Editing a minibinder against TsaE

The target was the tRNA threonylcarbamoyladenosine biosynthesis protein TsaE from Gemmatimonadota.

Target sequence: MGFRGGGAAPGCLAGTPSSAGRAAPEDPEQATVKPTVAVVWDEAALVGWGERIGREAARPLVLALRGDLGAGKTTLARAVARGAGVVGPVPSPTFNLVFVYETPRGPLYHYDLYRVRTVEELIELGWGAWEPNALVLVEWPERAGDWLPAPRWEVTLEEVDENRRRVRWAPVGSPVPLPPGGEP

Starting binder sequence: SERERRRRIVERAERIFLINLRHVLRLMRELIENNDPDDPAVQELLRRLLDNIEELIMDQLFYVLYYGGDDDDDDDNDEQIERILEYFERR

Backbone model:
């Protein structure tokens, strides 16, 4: 409803995106935030980074995990869950829309939005009503569109070859810092 | 309080269980309605969906036993919890 109405119904999308900025300055010396440089990691390095995120990152934290099938999104999400110290079973996510795990520092939500069809379904999943100490992992975040929360991290995974993935992460808003990854 | 925390955990788990279950049942209905029931690929997908429902039930049972607030420690509950965790370890 709001998603469709805000994004599609009035013809032009521009109603939501910031048009507050007048002409952007042409300052070549601007030293503001730059996009994160991509790293190339094997699976062990990716898993290690995920486990550190789960163990060490402050909360609340939202990670939007982007990438094609097989790019490592679920591998990273499970590593984060292990690092967070999940209590209880970790069922397969194959056909399910969301799981919530208990961890010593609060709940961990793992969403897979691939099969989500409407904003109503997204709301039924408890979207946006998370505890202040929650860690939220979102696979296929593009399905949420404008409903993706800020602040968040956008993590993009891309297959380089069978053993390696290109990993990039960039903030939206001012999320808590992520721990550093291993060296290439 | 701790009792209130545990109640919220169980209630949340129940809500998530029902959402996922409803979704899986819808997938099963669509599969049955739109395909040949004798197709082996359809039969395999149905088997996988049934396995998924079993996992959902076992997951929900864990939350009821582990966080449920009737009496604190019951030896039968501890044995059931262990069997549930073993179930997931073998899968």
């Amino acid at each position: 409803m709001g998603f469709r109405g805000g994004g599609a119904a009035p013809g032009c999308l521009a109603g939501t995106p910031s048009s507050a900025g007048r002409a952007a300055p042409e300052d070549p010396e601007q030293a503001t935030v730059k996009p994160t440089v991509a790293v190339v990691w094997d699976e062990a390095a990716l898993v290690g980074w995920g486990e550190r995120i789960g163990r060490e990152a402050a909360r609340p934290l939202v990670l939007a995990l982007r990438g094609d099938l097989g790019a490592g999104k679920t591998t990273l999400a499970r590593a984060v869950a292990r690092g967070a110290g999940v209590v209880g079973p970790v069922p397969s996510p194959t056909f399910n829309l969301v799981f919530v795990y208990e961890t010593p520092r609060g709940p961990l939500y793992h969403y897979d939005l691939y099969r989500v069809r409407t904003v109503e379904e997204l709301i039924e999943l408890g979207w946006g009503a998370w505890e202040p100490n929650a860690l939220v992992l979102v696979e296929w975040p593009e399905r949420a569109g404008d409903w993706l929360p800020a602040p968040r991290w956008e993590v993009t995974l891309e297959e380089v070859d069978e053993n390696r993935r290109r990993v990039r992460w960039a903030p939206v808003g001012s999320p808590v810092p992520l721990p550093p990854g291993g060296e290439p | 309080s701790e009792r209130e925390r545990r109640r919220r955990i169980v209630e949340r788990a129940e809500r998530i269980f029902l959402i996922n279950l409803r979704h899986v049942l819808r997938l099963m209905r669509e599969l049955i309605e739109n395909n040949d029931p004798d197709d082996p690929a359809v039969q395999e997908l149905l088997r996988r969906l049934l396995d998924n429902i079993e996992e959902l039930i076992m997951d929900q049972l864990f939350y009821v036993l582990y966080y449920g607030g009737d009496d604190d420690d019951d030896d039968d509950n501890d044995e059931q919890i262990e069997r549930i965790l073993e179930y997931f370890e073998r899968r």

Every binding outcome here, like every structure, came from a computed prediction rather than a measurement.

1. N52→L with Y67→N vs. the starting design, the first baseline: predicted far weaker. On the binder's second helix, N52 had rested against target F95 and hydrogen-bonded to target N96, while Y67 had leaned on target E102. The mutant could not be placed reliably on the target, so there were no new contacts to compare. Losing either set of interactions may have mattered, but the two edits could not be separated.

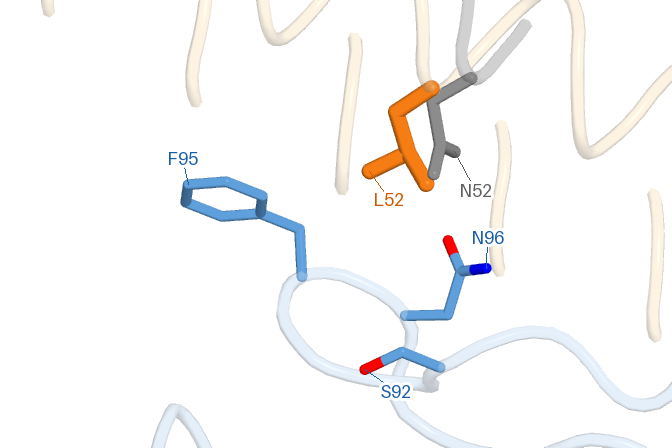
Binder edit N52→L, with the old side chain in gray, the new one in orange and target S92, F95 and N96 in blue. Dashes in these pictures mark polar contacts in a single prediction; the description keeps to bonds found in a majority of the models.

2. Grafting R12→F and Y67→I onto the baseline greatly loosened its predicted grip. Binder R12, on the first helix, had touched target V100 and formed salt bridges with target E102 and E131. Phenylalanine kept V100 and traded the bridges for contacts with target Y109, L125 and G126. Binder I67 made no lasting contact where tyrosine had met E102, and binder R26 lost its salt bridge to target E121. The added hydrophobic contact evidently did not cover the cost, though neither edit could be blamed alone.

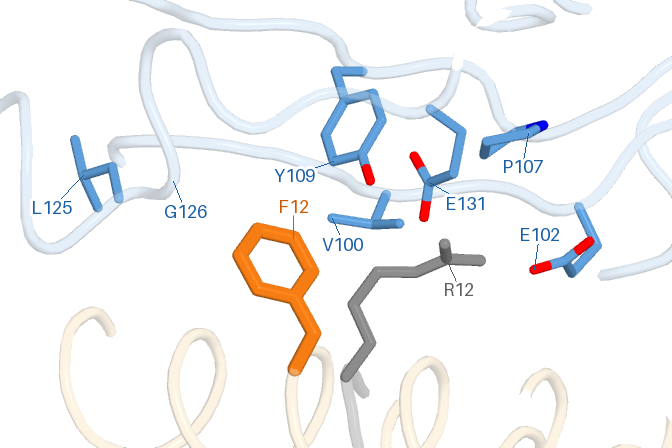
Binder edit R12→F among target V100, E102, Y109, L125, G126 and E131.

3. After D59→F, the predicted affinity was higher. On the binder's second helix, aspartate had touched only target P91, whereas phenylalanine reached target P89, P91, F99 and Y101. Proline and aromatic rings offer broad nonpolar surfaces, which probably suited another ring better than a carboxylate that is costly to take out of water. Binder E55 also gained contact with target P91, and binder Y63 a hydrogen bond to the backbone of target E102. This mutant became the baseline.

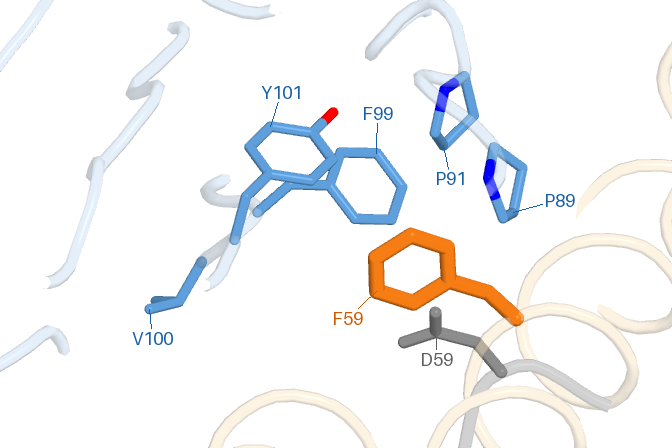
Binder edit D59→F beside target P89, P91, F99 and Y101.

4. V24→N with Y63→M vs. the baseline: predicted stronger. Binder V24, on the first helix, had only grazed target F95 and N96. Asparagine hydrogen-bonded to both, to F95 through its backbone, suggesting that a short amide suited the polar groups of this loop. Meanwhile binder M63 lost the tyrosine's bond to target E102 and held no stable contact, and binder H23 gave up its own bond to the F95 backbone. The asparagine's bonds offered a plausible explanation, but neither edit was tested alone. Both were carried into the new baseline.

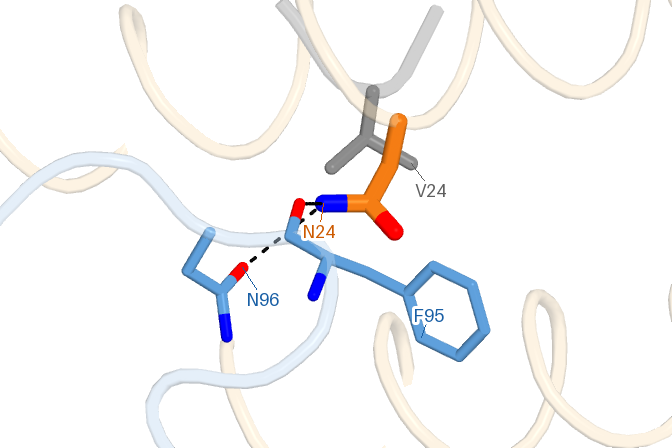
Binder edit V24→N next to target F95 and N96.

5. Grafting Y67→H onto the baseline left its modelled grip about unchanged. Histidine lay against target E102 as tyrosine had, and binder F62 picked up target V87. A smaller flat ring seemed sufficient here, but the edit was not kept.

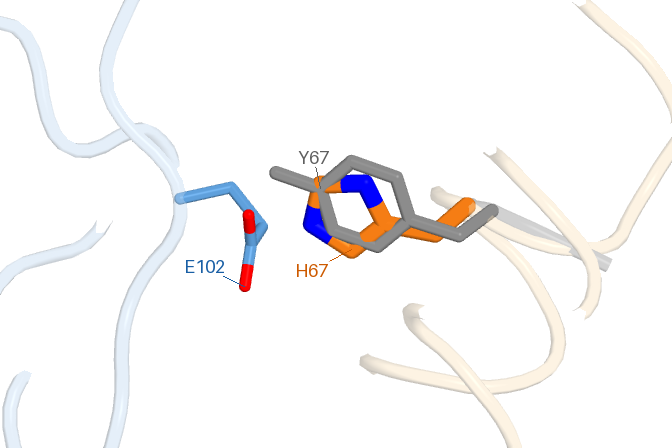
Binder edit Y67→H beside target E102.

6. After N24→Q and F88→L, the computed affinity was far lower. Glutamine, one methylene longer than asparagine, touched target F95 but made neither hydrogen bond to the loop. On the binder's third helix, F88 had covered target P89 and P91, while leucine reached only P89. Binder E55 also stopped packing against P91, and binder L56 against target N96. Poorer amide geometry, reduced proline coverage or both could have been responsible.

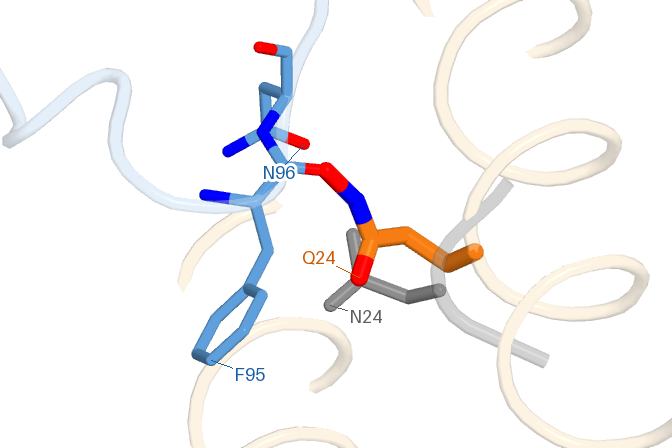
Binder edit N24→Q with target F95 and N96.

7. E55→D vs. the baseline: predicted roughly equivalent. Binder E55, on the second helix, had touched target P91 and hydrogen-bonded to the backbone of target S92. The shorter aspartate sustained neither interaction, which suggested that they contributed little. The baseline kept its glutamate.

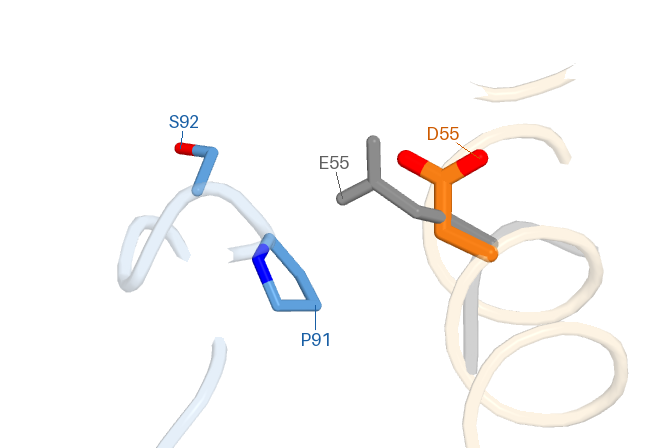
Binder edit E55→D near target P91 and S92.

8. Putting N35→G into the baseline left its expected grip much as it was. This binder loop position had no persistent contact with the target as either residue, which fitted the result. Binder L56 lost contact with target N96 at no evident cost, and the edit was not adopted.

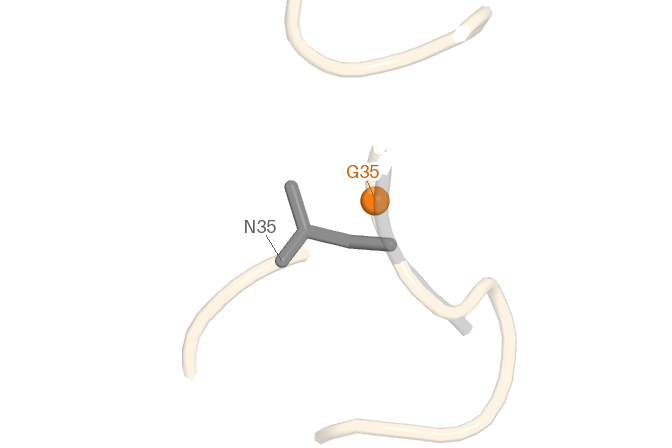
Binder edit N35→G, with no target residue near enough to be drawn.

9. After R12→N, the predicted affinity was about the same. In this baseline, binder R12 touched target V100, formed salt bridges with target E102 and E131, and hydrogen-bonded to target Y109. Asparagine merely brushed V100, while binder F62 gained target V87. Salt bridges often yield little net benefit because both charges must shed water, and that may have applied here. The baseline stayed as it was.

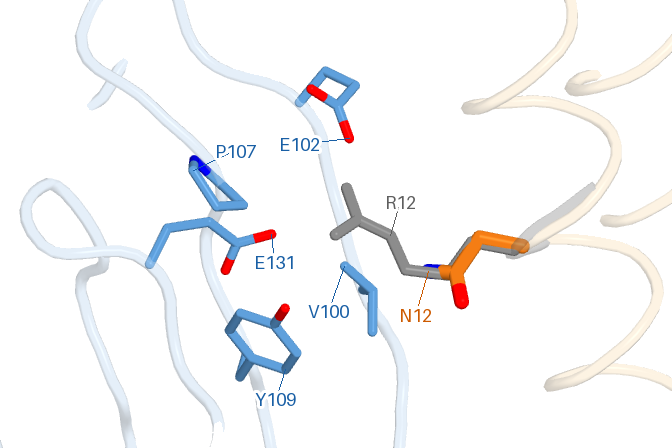
Binder edit R12→N among target V100, E102, Y109 and E131.

10. Y67→R vs. the baseline: predicted weaker. Despite its complementary charge, arginine hardly reached target E102, against which the tyrosine had rested. Binder R12 also lost its salt bridge to E102, and binder L85 and F88 lost contact with target G88 and P91, respectively. Since histidine had been tolerated, this position appeared to benefit more from a ring than from a positive charge.

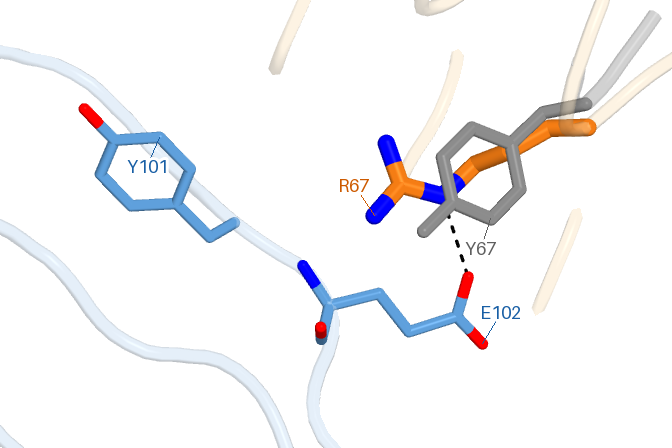
Binder edit Y67→R beside target Y101 and E102.

11. Grafting R12→Q onto the baseline made little difference to its predicted grip. Glutamine kept the contact with target V100 but none of the arginine's polar bonds, and binder R5 formed a salt bridge with target E102, perhaps compensating in part. As with asparagine, the arginine's interactions looked dispensable. The edit was not carried forward.

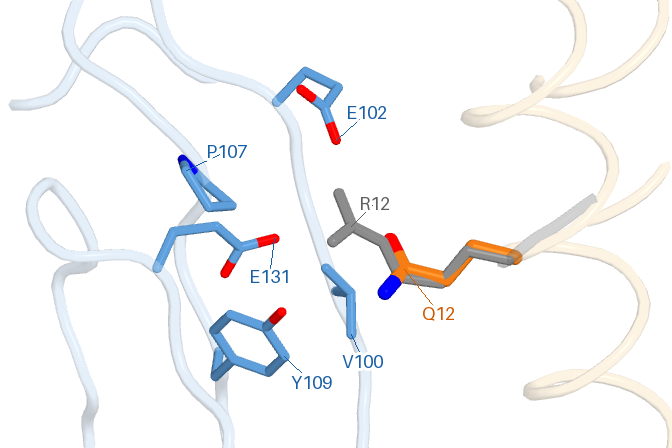
Binder edit R12→Q with target V100, E102, Y109 and E131.

12. After L49→S, the modelled affinity was lower. Binder L49, on the second helix, had pressed against target F95 alongside binder L27, R48 and N52. Serine only skimmed that residue, and no other contacts changed. A small polar side chain probably left the phenyl ring less well buried.

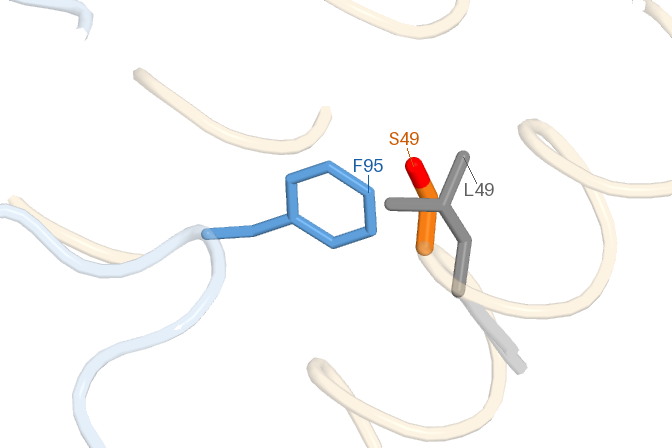
Binder edit L49→S next to target F95.

13. E55→G vs. the baseline: predicted about equivalent. Glycine lost the contact with target P91 and the hydrogen bond to the backbone of target S92, just as aspartate had. Even removing the side chain, with a residue that tends to destabilize helices, had no clear cost, so binder position 55 again seemed peripheral. The baseline was retained.

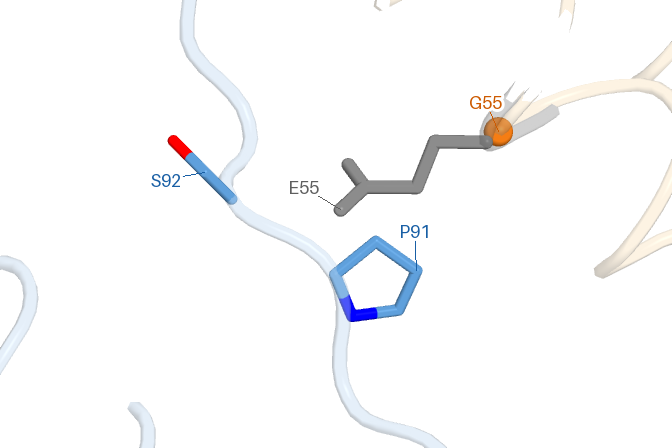
Binder edit E55→G near target P91 and S92.

14. Adding H23→I and N52→H to the baseline sharply loosened its computed grip. Binder H23, on the first helix, had touched target L97 and R115, and isoleucine kept only L97. Binder H52 still met target F95, but its hydrogen bond to target N96 now came from the binder backbone. Binder R12 also exchanged its bond to target Y109 for contact with target P107. Histidine may have fitted the loop less well than asparagine, but these modest shifts did not clearly explain so large a drop or single out either edit.

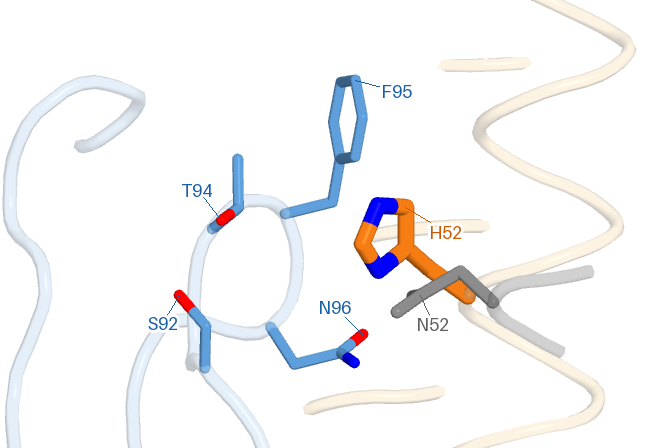
Binder edit N52→H beside target S92, T94, F95 and N96.

15. After F62→I and F88→Y, the expected affinity was much lower. Binder F62, on the second helix, had spanned target G88 and P89, whereas isoleucine touched only P89. Binder Y88 held neither target P89 nor P91, although it differed from phenylalanine by just a hydroxyl. Binder L85 gained P89, but binder F59 lost it and binder Y66 lost target V87. Together, the edits seemed to disrupt the aromatic cover over this loop.

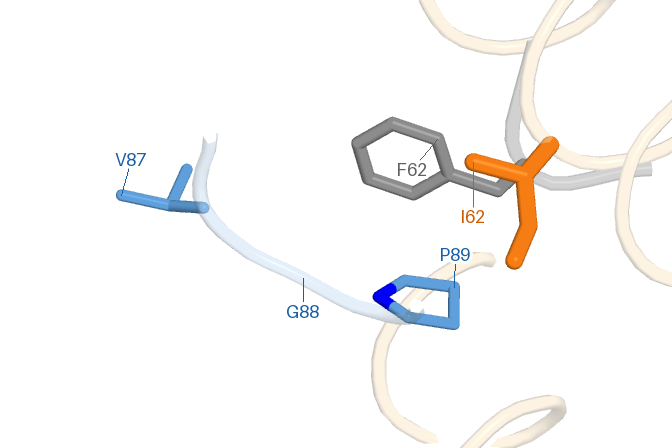
Binder edit F62→I alongside target V87, G88 and P89.

16. H23→E vs. the baseline: predicted essentially equivalent. Glutamate kept target L97, lost target R115 and sat near the like charge of target E121, whose salt bridge with binder R26 disappeared. New contacts from binder I19 to target L125 and from binder L27 to target R115 may have offset those costs. The edit was not kept.

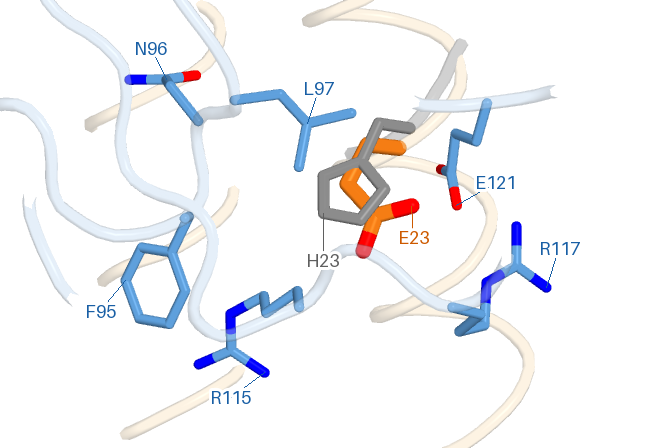
Binder edit H23→E among target L97, R115, R117 and E121.

The best design overall was mutant 4, which carried V24→N, D59→F and Y63→M. It was predicted to bind far better than the starting design, and its interface was modelled with confidence.

Final binder sequence: SERERRRRIVERAERIFLINLRHNLRLMRELIENNDPDDPAVQELLRRLLDNIEELIMFQLFMVLYYGGDDDDDDDNDEQIERILEYFERR

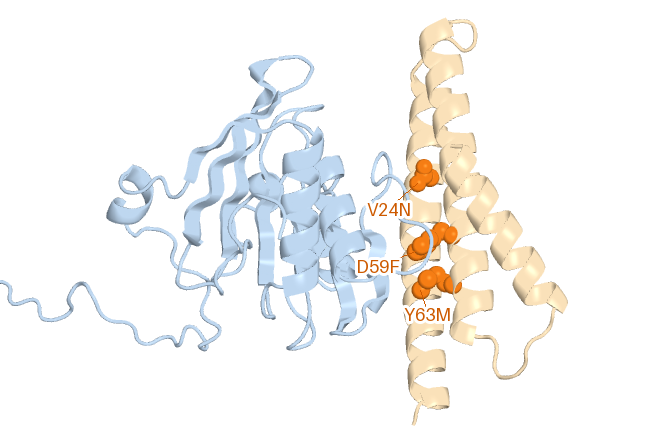
The whole final complex, with the target in pale blue, the binder in pale orange and the side chains changed from the start as orange spheres.

Against this target, the predictions favored aromatic side chains over the loop containing target P89 and P91. Phenylalanine at binder position 59, which also reached target F99 and Y101, was the only gain traced to a single edit. Binder F62 and F88 covered the same loop and looked worth keeping, although the evidence against aliphatic or hydroxyl-bearing replacements came only from double mutants.

Around target F95 and N96, the predictions favored a hydrophobic side chain such as leucine at binder position 49 and short, hydrogen-bonding amides at binder positions 24 and 52. Serine at 49 hurt on its own, while glutamine at 24 and leucine or histidine at 52 each appeared in a much poorer double mutant. Beside target E102, binder position 67 did best with a ring, either tyrosine or histidine, and arginine was a residue to avoid.

Binder positions 12, 35 and 55 tolerated every single edit tried, and position 23 accepted glutamate. Overall, the predictions favored covering the target's proline and aromatic rings and keeping asparagines at its F95–N96 loop, and gave little reason to pursue salt bridges at their expense.